Scientist: How does an antibody grip a patch where charged side chains sit beside aromatic and aliphatic ones? This site, on an ABC transporter from Bacillaceae, poses that problem.

The target sequence is MKPLHEVFHNWQEKLDQDEWYFGHFFEEITTSMTSEEAFQYIPVVIQELVKLRNGFLIGEMVDFLHAVYEVANTTEIHPVLIQEKENLEGIIRKFWDEYSQQAFSEFKKSLRWK

The starting antibody Fv is VH: QVQLVQSGAEVKKPGASVKVSCKASGYTFTDYLIEWVRQAPRQGLEWMGEIDPNFGYTRLNQKFKDRVTMTRDTSTSTVYMELSSLRSEDTAVYYCAREQLPPYFGYWGQGTLVTVSS VL: DIVMTQTPLSLSVTPGQPASISCRSSQSRVDDDIPIVVYWYLHKPGQPPQLLIYETSNRFSGVPDRFSGSGSGTDFTLKISRVEAEDVGVYYCMQHFNQLATFGGGTKVEIK

Colleague: It has to accommodate both chemistries. All structures and outcomes here are predictions from modeled complexes, not measurements. Binder residues carry HC or LC, for heavy or light chain, and are numbered sequentially along each chain; unprefixed residues are the target's.

Scientist: What does LC Asp31→Lys do in CDR-L1?

Colleague: It roughly ties with the parent in silico, so the start stays. Aspartate lies against Trp96 and Gln101, whereas lysine keeps only Trp96. LC Asp33 also loses its hydrogen bond to Ser105, but new packing elsewhere may compensate.

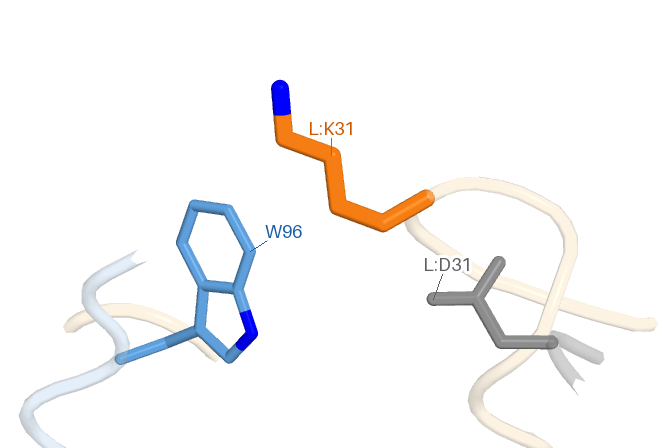
LC Asp31→Lys beside Trp96, with the old binder overlaid on the new pose, the old side chain gray, the new orange and target residues blue. Throughout, dashed lines are the polar contacts of just the one model drawn; the text counts only contacts that most of the models share.

Scientist: And LC Arg29→Phe, in the same loop?

Colleague: That underperforms in silico. Arginine rests against Trp96, while phenylalanine finds no lasting partner. The long, flexible side chain may reach the indole more easily than a rigid ring does.

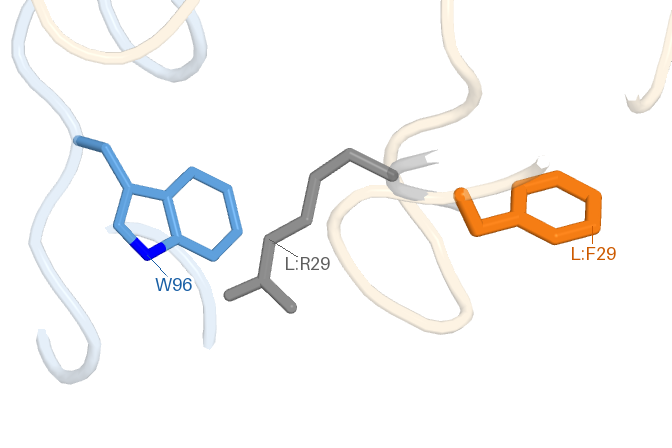
LC Arg29→Phe near Trp96.

Scientist: What about LC Asp32→Gly/Phe97→Val?

Colleague: The parent outperforms this pair in silico. In CDR-L3, LC Phe97 spans Arg93 and Trp96, but the smaller valine reaches only Arg93. The glycine grazes Gln101, where aspartate had no stable contact. Either lost packing or a looser CDR-L1 could be responsible.

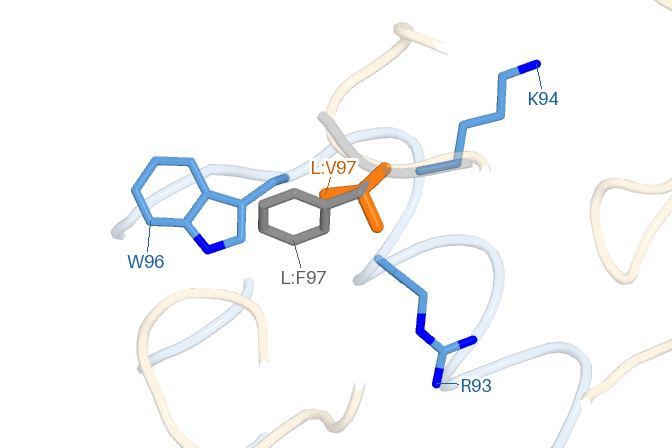
LC Phe97→Val with Arg93, Lys94 and Trp96.

Scientist: How does LC Ile34→Asp/His96→Phe fare?

Colleague: It underperforms badly in silico. In the parent, LC Ile34 nestles against Ile92, Arg93 and Phe104, and LC His96 against Lys94. The variant has no reliable pose, so its contacts are unknown. Placing a charge among nonpolar groups is plausibly costly, but this round cannot separate the mutations.

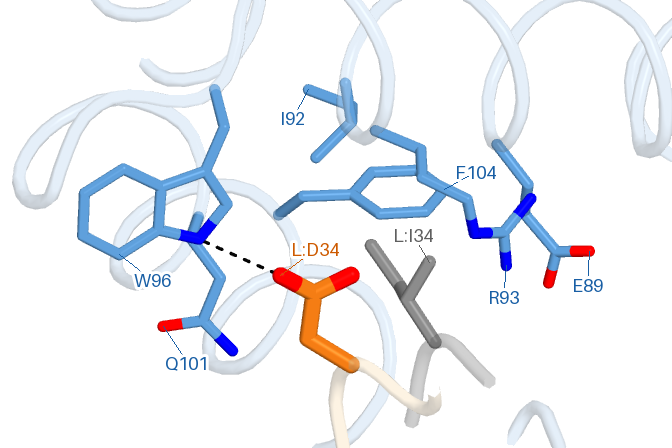
LC Ile34→Asp with Ile92, Arg93 and Phe104.

Scientist: What happens with LC Asn98→Val?

Colleague: The variant falls far below the parent in silico. This CDR-L3 asparagine touches Trp96 and makes backbone-to-backbone hydrogen bonds with Arg93 and Lys94. Branched valine might disfavor the backbone shape those bonds need, though there is no dependable pose to show it.

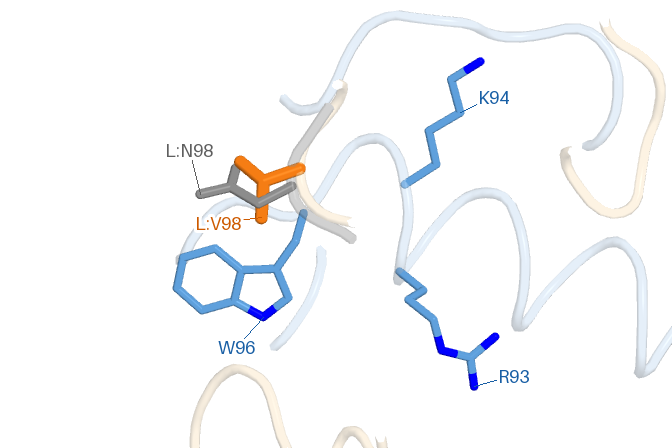
LC Asn98→Val with Arg93, Lys94 and Trp96.

Scientist: And LC Asp31→Asn/Ile34→Leu?

Colleague: This pair outperforms the start in silico and becomes the parent. Asparagine keeps the Trp96 contact and now hydrogen-bonds to Gln101, perhaps because its amide can donate as well as accept. Leucine holds Ile92 and Arg93 while trading Phe104 for Glu89. Neither mutation can claim the gain alone.

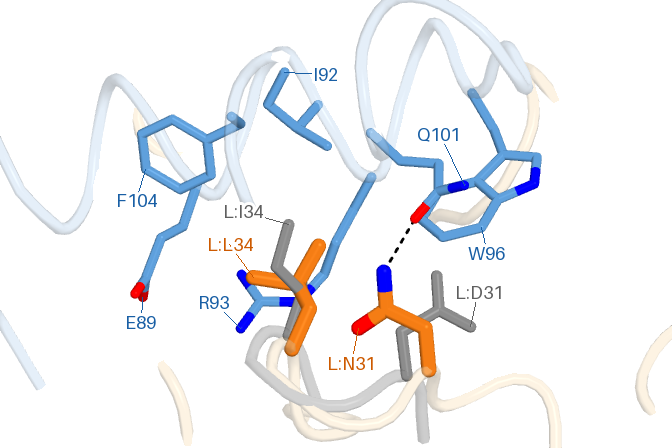
LC Asp31→Asn/Ile34→Leu among Glu89, Ile92, Arg93, Trp96, Gln101 and Phe104.

Scientist: What comes of LC Leu34→Ile/His96→Phe?

Colleague: In silico it outperforms the parent, and both mutations carry forward alongside LC Asn31. The restored isoleucine regains Phe104 while keeping Glu89, Ile92 and Arg93. Phenylalanine lies against Lys94 as histidine did, possibly suiting the lysine's hydrocarbon stem better. Their shares are unresolved, but this suggests that aspartate drove the earlier loss with LC Ile34→Asp/His96→Phe.

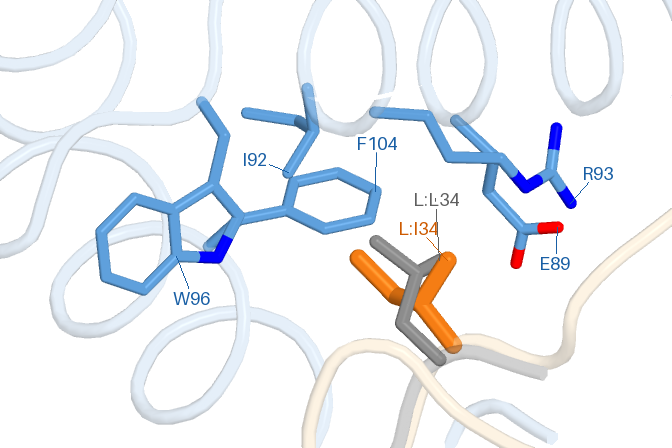
LC Leu34→Ile with Glu89, Ile92, Arg93 and Phe104.

Scientist: How about LC Ile34→Lys/Glu55→Phe?

Colleague: It underperforms by a wide margin in silico. The mutations replace the isoleucine beside Phe104 and remove a CDR-L2 salt bridge to Arg93. Any relief of repulsion between LC Glu55 and Glu86 seems insufficient, although without a trustworthy pose the cause remains uncertain.

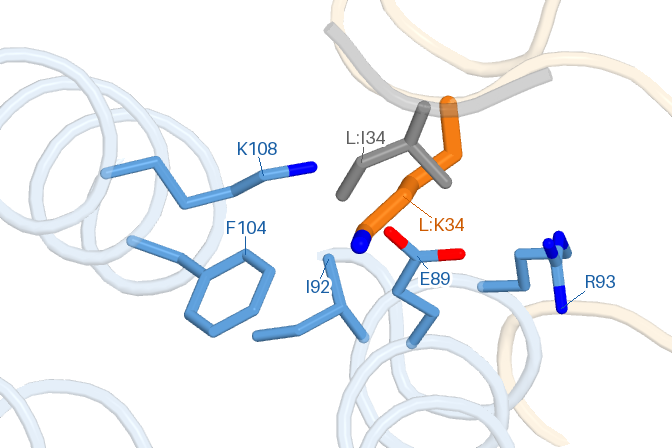
LC Ile34→Lys overlaid on the parent's pose, near Ile92, Arg93 and Phe104.

Scientist: On the heavy chain, what does HC Leu33→Tyr/Pro102→Gly do?

Colleague: The parent far outperforms it in silico. In CDR-H1, tyrosine settles against Arg53 and Phe95, which leucine only brushed. In CDR-H3, glycine gives up proline's Glu86 contact and merely skims Asn87, while neighboring HC Leu101 loses Ile91. A floppier loop or a crowding tyrosine could each explain the result.

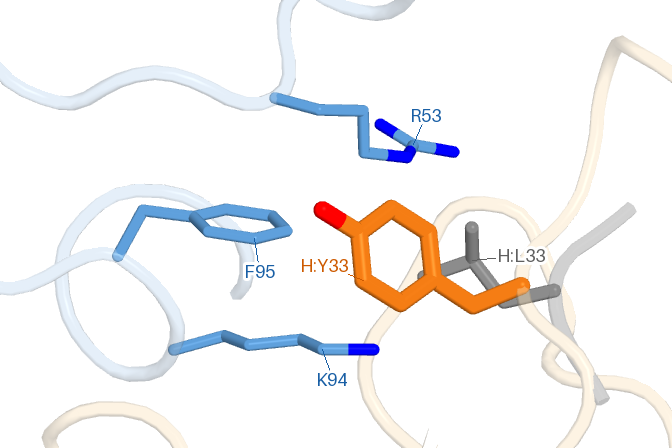
HC Leu33→Tyr with Arg53, Lys94 and Phe95.

Scientist: And HC Glu50→Asn/LC Ile34→Asp?

Colleague: That combination underperforms severely in silico. The neutral asparagine in CDR-H2 forfeits a salt bridge to Lys94. The aspartate hydrogen-bonds to Trp96 but abandons isoleucine's packing, and CDR-L1 loses its hydrogen bonds to Gln101 and Ser105. Both mutations may contribute.

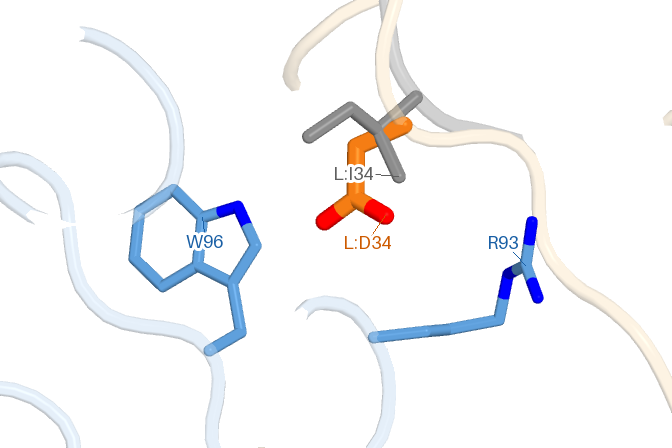
LC Ile34→Asp near Arg93 and Trp96, with the old binder overlaid on the new pose.

Scientist: What about LC Val30→Leu?

Colleague: Leucine outperforms valine in silico, giving a new parent. Valine leans on Arg93, whereas the longer leucine reaches Trp96, and LC Ile34 adds Trp96 and Gln101 while leaving Glu89. Better nonpolar cover of the indole seems to outweigh the loss of HC Glu35's salt bridge to Lys94.

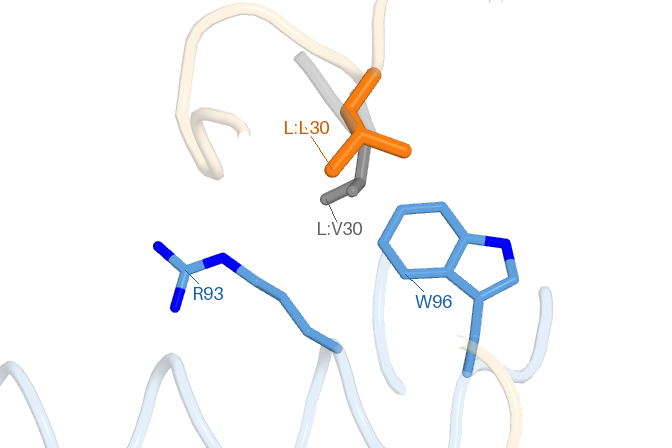
LC Val30→Leu with Arg93 and Trp96.

Scientist: How does LC Phe96→Ala compare?

Colleague: In silico, it underperforms heavily. The ring presses against Lys94, while alanine scarcely reaches it or Arg93, and CDR-H3 loses contacts with Glu86 and Asn87. As a lone mutation, it suggests that bulk here supports the surrounding interface.

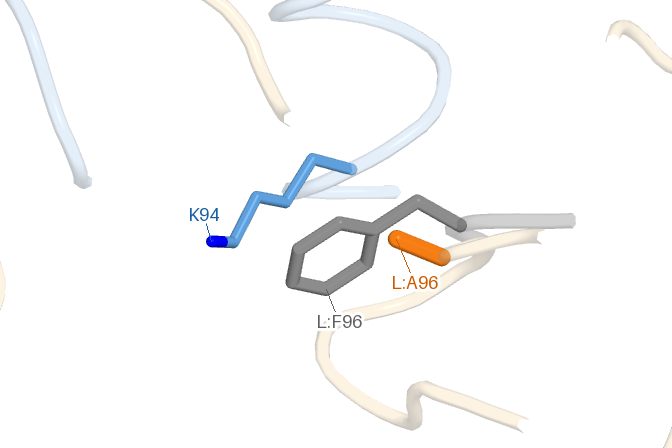
LC Phe96→Ala beside Lys94.

Scientist: What follows from HC Glu35→Asp/LC Asn31→Pro?

Colleague: A steep drop from the parent in silico. The shorter acid loses an already faint contact with Lys94. Proline sits against Trp96 and Gln101 but lacks asparagine's hydrogen bond to the latter, and it may constrain the loop. The blame cannot be divided.

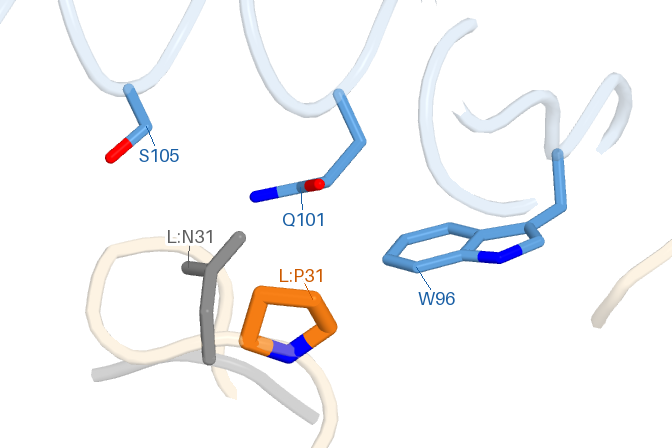
LC Asn31→Pro with Trp96, Gln101 and Ser105.

Scientist: And HC Glu50→Asp?

Colleague: It greatly underperforms the parent in silico. The charge is unchanged, but glutamate's salt bridge to Lys94 dwindles to a glancing contact, and some packing against Glu86, Ile91 and Arg93 disappears. HC Glu35 regains its bridge without rescuing the design, so reach appears to matter as well as charge.

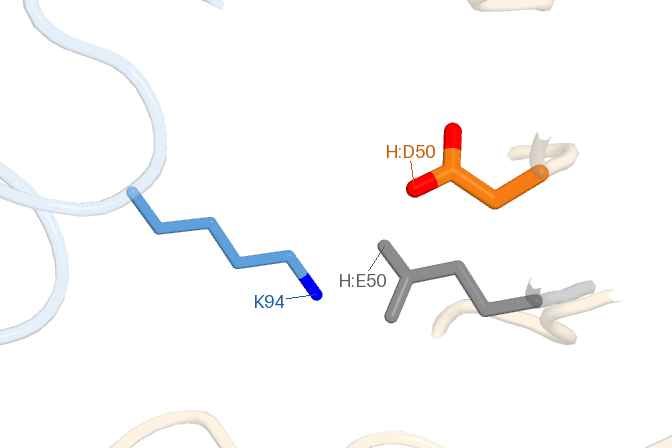
HC Glu50→Asp beside Lys94.

Scientist: Which design is best overall?

Colleague: The one carrying LC Val30→Leu/Asp31→Asn/His96→Phe, which far outperforms the start in silico and has a confidently modeled interface.

Its sequence is VH: QVQLVQSGAEVKKPGASVKVSCKASGYTFTDYLIEWVRQAPRQGLEWMGEIDPNFGYTRLNQKFKDRVTMTRDTSTSTVYMELSSLRSEDTAVYYCAREQLPPYFGYWGQGTLVTVSS VL: DIVMTQTPLSLSVTPGQPASISCRSSQSRLNDDIPIVVYWYLHKPGQPPQLLIYETSNRFSGVPDRFSGSGSGTDFTLKISRVEAEDVGVYYCMQFFNQLATFGGGTKVEIK

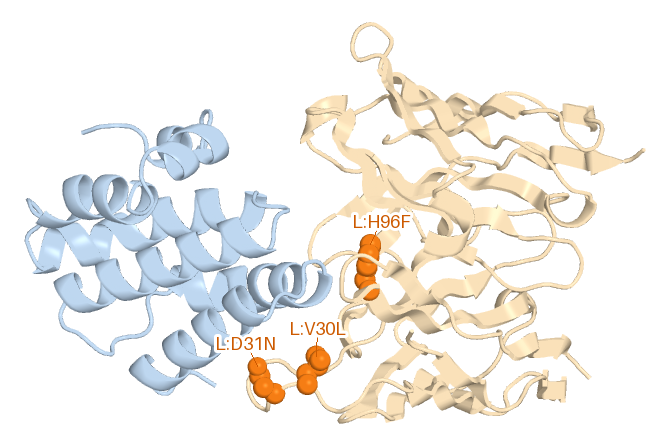
The whole final complex, with the target pale blue, the binder pale orange and side chains that differ from the start as orange spheres.

Scientist: So what does this target want from a binder?

Colleague: The predictions favor surrounding Lys94 with long acids, HC Glu50 and HC Glu99, and a ring at LC Phe96. Arg93 pairs with LC Glu55, while LC Asn98 bonds to the target's backbone. Around Trp96 and Phe104, they favor nonpolar bulk from LC Leu30, LC Ile34 and LC Phe97, with the amide of LC Asn31 facing Gln101.

They disfavor shortening HC Glu50, shrinking LC Phe96 to alanine, and the mutations LC Asn98→Val and LC Arg29→Phe. Charge in place of LC Ile34, glycine for HC Pro102 and proline for LC Asn31 also look best avoided, though that evidence comes only from paired mutations.